Interviewer: A phenylalanine lines a histidine-bearing pocket in the target, a bacterial quercetin dioxygenase-like cupin family protein, and meets the tail of a 72-residue minibinder.

The target sequence is MAEQSKVIRARGYRWEGVPHKAYKTEGSHFHGITRQTLLGEDGTQSALNHQTRYFEIAPGGYSSLERHEHTHTVVILRGEGELVLGRELHRIAAHDCIYIAPQTFHQFHATGDEPLGFLCIVDRERDRPHLPDEQELAELRALPGVGDRVRT

The starting binder is LSFSYRQLYDFHSPNYDRFMERLRARQRGQEPAEAFEAELDELAEQFVQEEGVDRADREAAKQLLDALPNPI

Here is the predicted structure of the unmutated complex.
Amino acid sequence: MAEQSKVIRARGYRWEGVPHKAYKTEGSHFHGITRQTLLGEDGTQSALNHQTRYFEIAPGGYSSLERHEHTHTVVILRGEGELVLGRELHRIAAHDCIYIAPQTFHQFHATGDEPLGFLCIVDRERDRPHLPDEQELAELRALPGVGDRVRT
Amino acid sequence: LSFSYRQLYDFHSPNYDRFMERLRARQRGQEPAEAFEAELDELAEQFVQEEGVDRADREAAKQLLDALPNPI
């Protein structure tokens, strides 16, 4: 059966017909996250080798601190934040384009008064994320700036 | 909770590829959302049973498992 081209309409950072998933904060290494998978979820757009996902992080929230072999392409659509990227801490804001290379530790933080919202494009087939081990976390926590920001 | 995120992560890591294979196989016969929920239910049950987690925390484990195949 031929795959259909489509336009997924948006209103206020909500895409019609796209499930809106809230991540459970309690008991996790992240805080305040929602996801909308716009394209490429399993069983859809089978011609794609990637997924396009829209994430929001609520003010003061953050993603899990992880590394993995698959890459991220990220475009910030709204809000502002800080990104732990390897051994560096970067301020990020709307329209910034971010590449996260293989095995680079990363963690997004929403630092403004509005949600930090971004598109995230990843391989459809991808390896599992890796949390930092004790030594890796200690090294990150010892870095100026980065160490004050990392959360688990 | 009767488990940590690290404990859940360590449980899930060696099972990741099998989880993804089972999910995709089930999706060929079901709606993607329903197939995903069914695989999460089964994985959460396995976690509770294998790790000696309080059954009252099974739903919390299931909700956290949703995030692991969908990292940021």

How do they fit together?

Designer: Every structure and binding effect here is a prediction from evaluating modelled interfaces, not a measurement. That phenylalanine, F55, joins target I33, S63, F108 and F118 around the binder's terminal I72. Binder helix 1 lies along the target loop around R128, and helix 3 along the loop around K24. Each step mutates the reference, meaning the best design so far, and is compared with it.

Interviewer: What does L64D do in helix 3?

Designer: It is predicted to be damaging. The leucine rests against target K24, S28 and F30. The aspartate variant has no reliable modelled placement, so its contacts cannot tell us why. The starting design remains the reference.

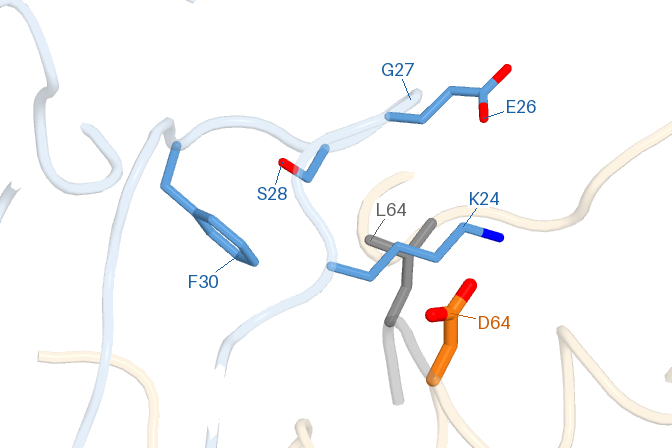
L64D near target K24, S28 and F30, with the old side chain gray, the new one orange and target residues blue. The close-ups each come from a single predicted structure, whose polar contacts are dashed; only those that persist from model to model count as bonds in the text.

Interviewer: What about H12F with P14A, in helix 1?

Designer: This pair is predicted to be advantageous and becomes the reference. Binder H12 has no consistent partner, whereas phenylalanine lies against target P129. Position 14 makes no lasting contact either way, but alanine generally suits a helix better than proline. Either mutation could contribute.

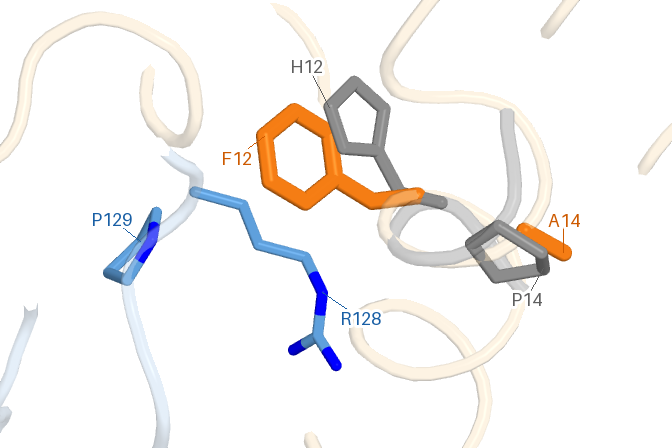
H12F and P14A, with target R128 and P129.

Interviewer: And L1I at the N-terminus, with F12Y?

Designer: Together they are predicted to be damaging. Isoleucine settles against target E26, which leucine only grazes, while the ring at binder position 12 shifts from target P129 to R128. Binder Y9 and Y16 lose hydrogen bonds to that loop's backbone, which may explain the cost.

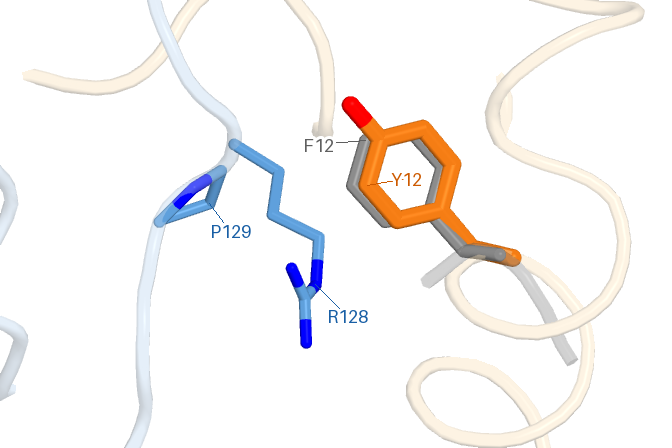
F12Y beside target R128 and P129.

Interviewer: How does R28Q in helix 1 fare with N70D in the tail?

Designer: The step is predicted to be damaging. Position 28 hardly reaches the target in either form. The aspartate adds salt bridges to target R35 and R126, but binder F12 leaves target P129, and helix 1 loses contacts with target E41. New charge pairs need not improve the whole interface.

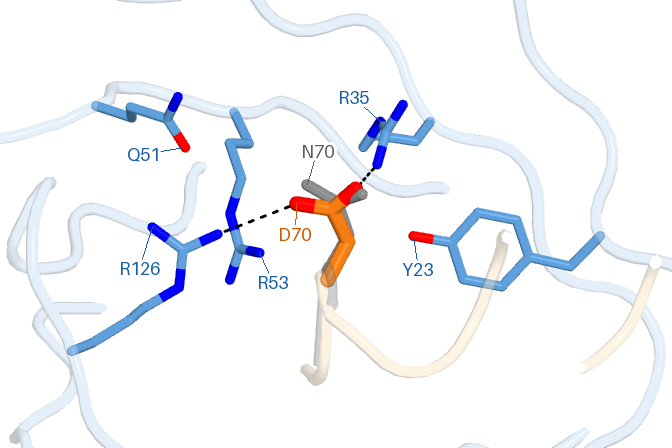
N70D among target Y23, R35, R53 and R126.

Interviewer: Suppose helix 1 takes R26H and helix 3 takes Q63M?

Designer: That is predicted to be damaging. Histidine keeps the arginine's contact with target D42, but loses E41 and a backbone hydrogen bond to G43. Methionine touches target Y23 as well as K24, a gain that may not offset the losses along helix 1.

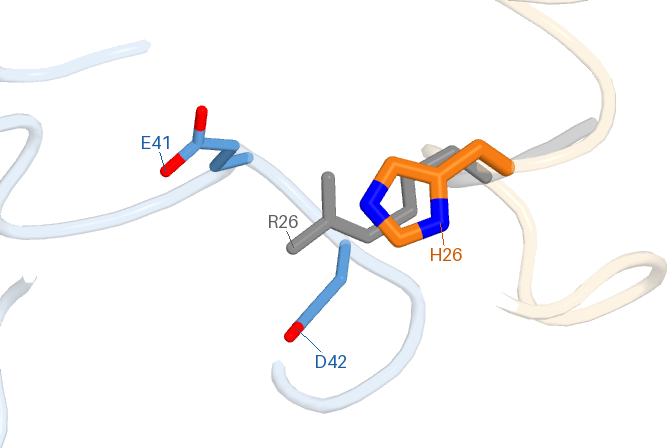
R26H beside target E41 and D42.

Interviewer: What happens with L64D and P69F, both in helix 3?

Designer: They are predicted to be strongly advantageous, and both enter the reference. Here leucine touches only target S28, while aspartate hydrogen-bonds to S28 and forms a salt bridge with K24. Position 69 keeps its backbone hydrogen bond to target R126, so the contacts reveal no new role for phenylalanine. Since L64D alone sets the starting design back, its value seems to depend on context, whether P69F or the earlier helix 1 mutations.

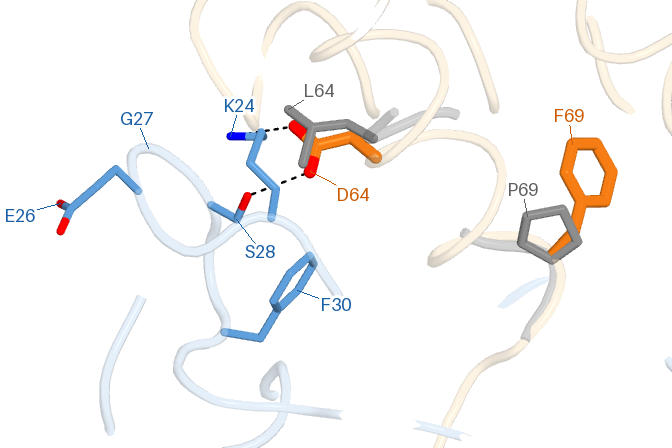
L64D and P69F, with target K24, S28 and F30.

Interviewer: How about A67W and L68Y in the same helix?

Designer: The combination is predicted to be damaging. Alanine sits against target Y23 and F30, and tryptophan extends to I33, F55 and S64 too. Tyrosine meets target H29 and P129, where leucine only skims P129. However, binder Y5 loses target S28 and F30, suggesting that the added bulk displaces existing packing.

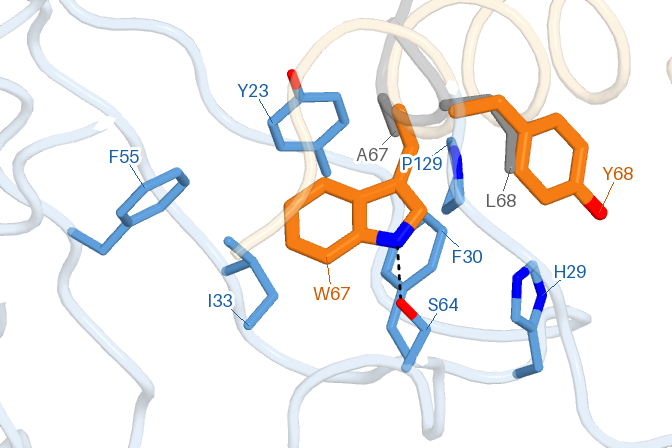
A67W and L68Y among target Y23, H29, F30, F55 and P129.

Interviewer: What comes of S13D in helix 1?

Designer: It is predicted to be tolerated, with essentially no change, so the reference keeps serine. A hydrogen bond to target R128 becomes a salt bridge, but binder Y9 loses hydrogen bonds to target R128 and L131. The effects plausibly cancel.

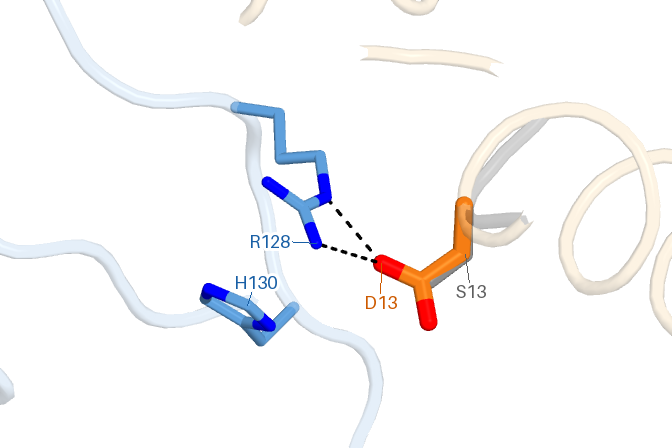
S13D beside target R128 and H130.

Interviewer: And L68V with I72D at the C-terminus?

Designer: This is predicted to be severely damaging. Binder L68 only brushes target P129, but I72 fills the pocket, its backbone hydrogen-bonding to target E66, H72 and H106. The variant cannot be placed with confidence. Putting a charge among nonpolar side chains is the likelier culprit, though the mutations are not separated.

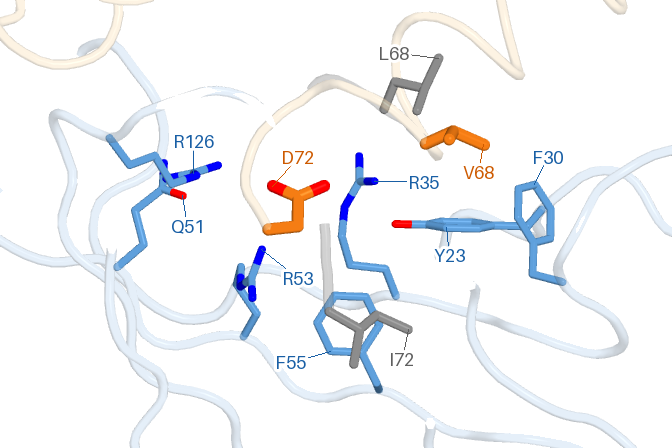
I72D and L68V overlaid on the earlier design's pose, with target F30, R35, R53 and F55.

Interviewer: What does A67G do by itself?

Designer: Removing that methyl group is predicted to be damaging. Alanine's packing against target Y23 and F30 gives way to glancing contact with Y23 and R35. Glycine probably leaves a gap and may also loosen helix 3, so alanine stays.

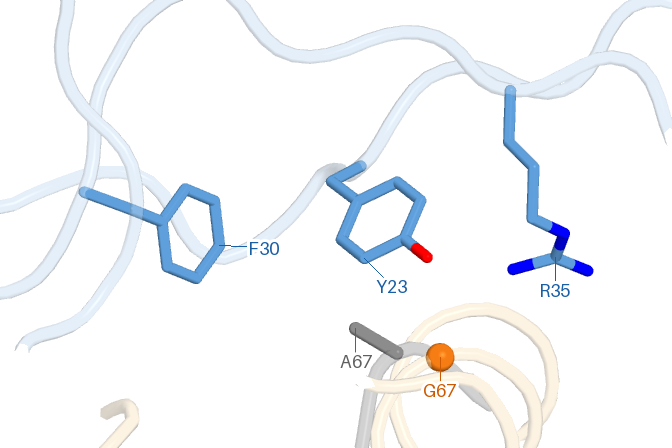
A67G near target Y23, F30 and R35.

Interviewer: What if F12Y accompanies D64K?

Designer: The two are predicted to be damaging. Tyrosine retains phenylalanine's contacts with target R128 and P129. Lysine still hydrogen-bonds to target S28 and reaches the backbone of K24 and E26, but the K24 salt bridge disappears. Facing one lysine with another may be the cost, although the tyrosine could share responsibility.

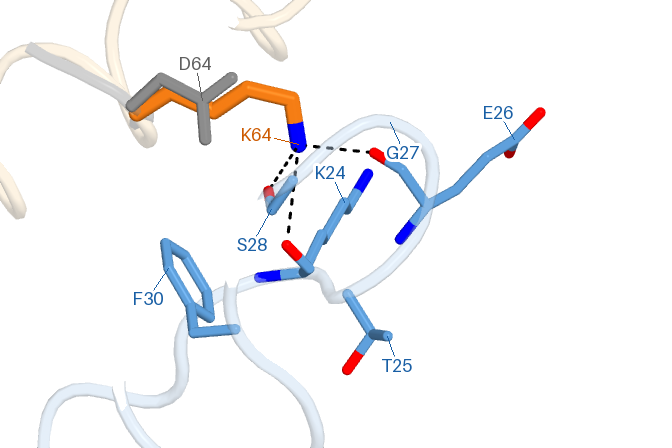
D64K beside target K24, E26 and S28.

Interviewer: How do D66N in helix 3 and I72K turn out?

Designer: They are predicted to be highly damaging. In the reference, binder D66 pairs with target R35 and I72 occupies the pocket. No dependable arrangement emerges for the variant. Neutralizing the aspartate and charging the pocket residue could both hurt.

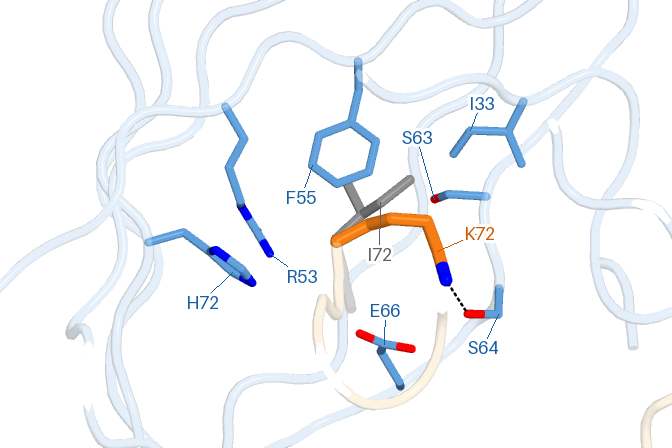
I72K among target I33, F55, S63, E66 and H72.

Interviewer: And S13W together with D64Y?

Designer: That step is predicted to be damaging. Where serine offers a hydrogen bond to target R128, tryptophan lies across R128 and H130. Tyrosine reaches target T25, G27 and F30, but gives up the K24 salt bridge and S28 hydrogen bond. Binder Y5 also loses target S28 and F30, perhaps through competition for space.

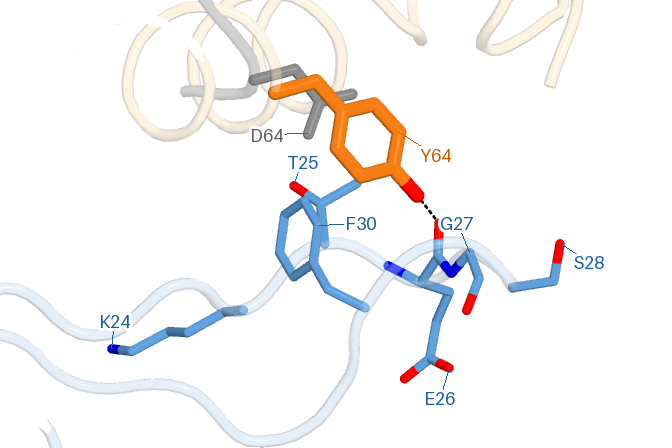
D64Y near target K24, T25, G27 and F30.

Interviewer: What about Y9L in helix 1, with Q63E?

Designer: These mutations are predicted to be damaging. Binder Y9 hydrogen-bonds to target R128 and the backbone of P129 and L131, whereas leucine merely leans on L131. Glutamate engages target K24 more closely than glutamine does, apparently without compensating.

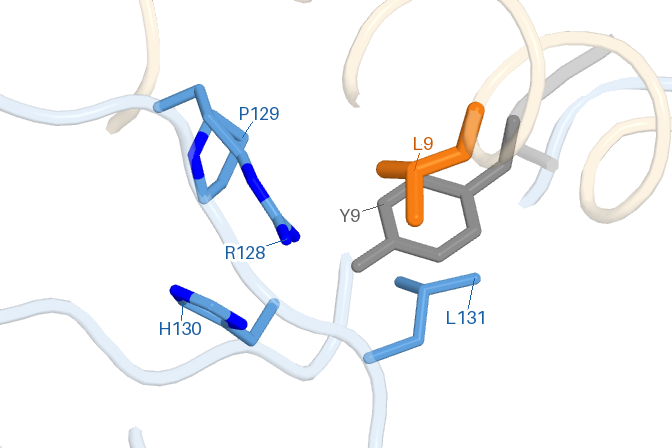
Y9L beside target R128, P129, H130 and L131.

Interviewer: What follows from E31D, in the loop after helix 1?

Designer: It is predicted to be advantageous and joins the reference. Glutamate has no persistent partner, while aspartate touches target M1 and hydrogen-bonds to the G43 backbone. Nearby, binder A33 gains contact with target E41 and D42. With charge unchanged, the shorter side chain seems to let this region fit more closely.

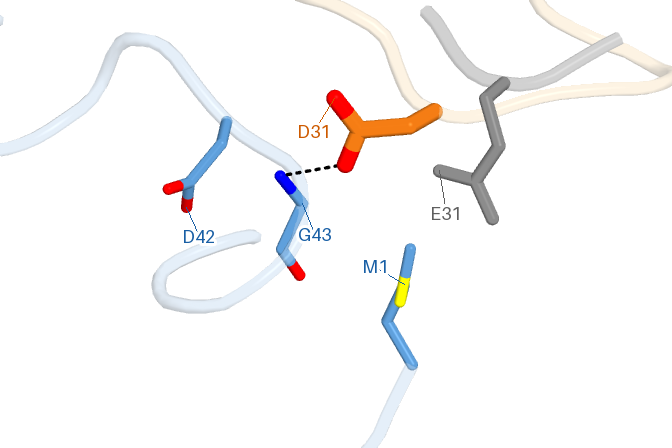
E31D with target M1, D42 and G43.

Interviewer: How does helix 1 respond to R6E and F12L?

Designer: The pair is predicted to be tolerated, about level with the reference, and is not carried forward. Position 6 trades a hydrogen bond to the target's P132 backbone for one to H29. Leucine loses the ring's contacts with target R128 and P129, so those appear dispensable in this combination.

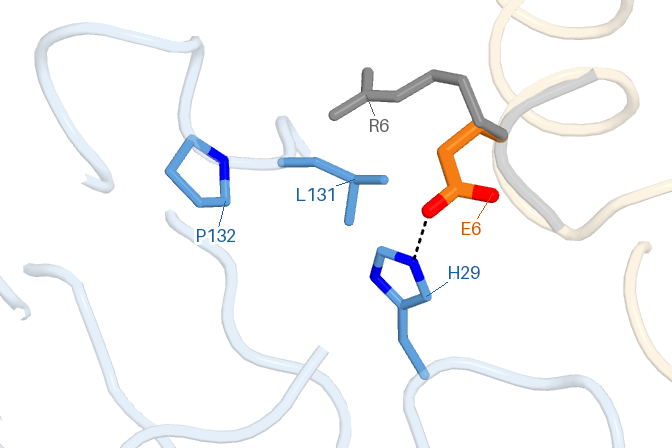
R6E near target H29, L131 and P132.

Interviewer: And Y9F with I72R?

Designer: This step is predicted to be severely damaging. Phenylalanine lies along target P129, H130 and L131 without tyrosine's hydrogen bonds. Arginine still touches target I33, F55 and F118, but loses S63, F108 and the backbone's hydrogen bonds to target H72 and H106. A poor pocket fit is plausible, though Y9F may contribute.

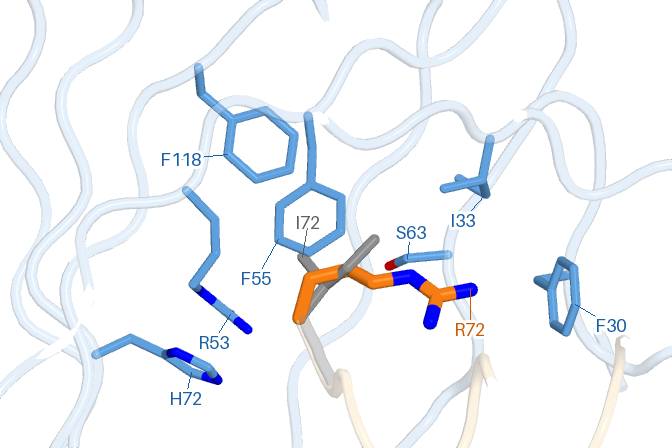
I72R among target I33, F55, S63, H72 and F118.

Interviewer: Which design comes out best overall?

Designer: The one carrying H12F, P14A, E31D, L64D and P69F. Together they are predicted to be strongly advantageous over the start, with a confidently modelled interface.

Its sequence is LSFSYRQLYDFFSANYDRFMERLRARQRGQDPAEAFEAELDELAEQFVQEEGVDRADREAAKQDLDALFNPI

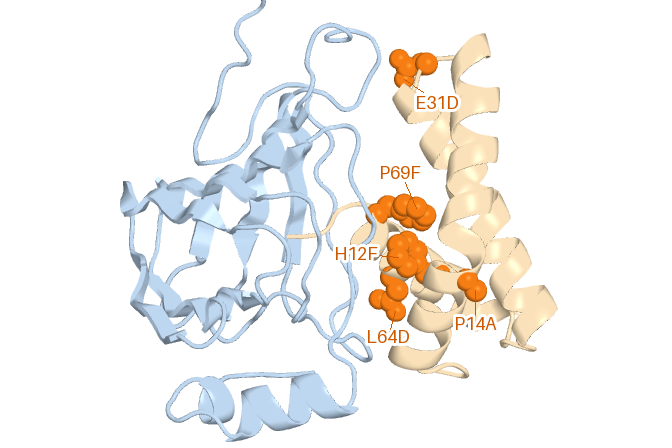
The whole final complex, with the target pale blue, the binder pale orange and side chains that differ from the start as orange spheres.

Interviewer: So what does this target want from a binder?

Designer: The predictions favor a nonpolar terminal I72 in the pocket, with its backbone meeting target H72 and H106. All the charged replacements accompany large predicted losses, though always beside another mutation.

On helix 1, the favored design uses Y5 against target F30 and L131, and hydrogen-bonding Y9 and S13 at target R128. Binder F12 packs there too, but seems less essential. In the following loop, short D31 suits the target's G43 backbone.

On helix 3, the predictions favor small A67 against target Y23 and F30, acidic D66 facing target K21 and R35, and acidic D64 facing target K24, at least alongside binder F69. They argue against glycine at position 67, a charged side chain in the pocket, and bulky rings that gain contacts at the expense of binder Y5's packing.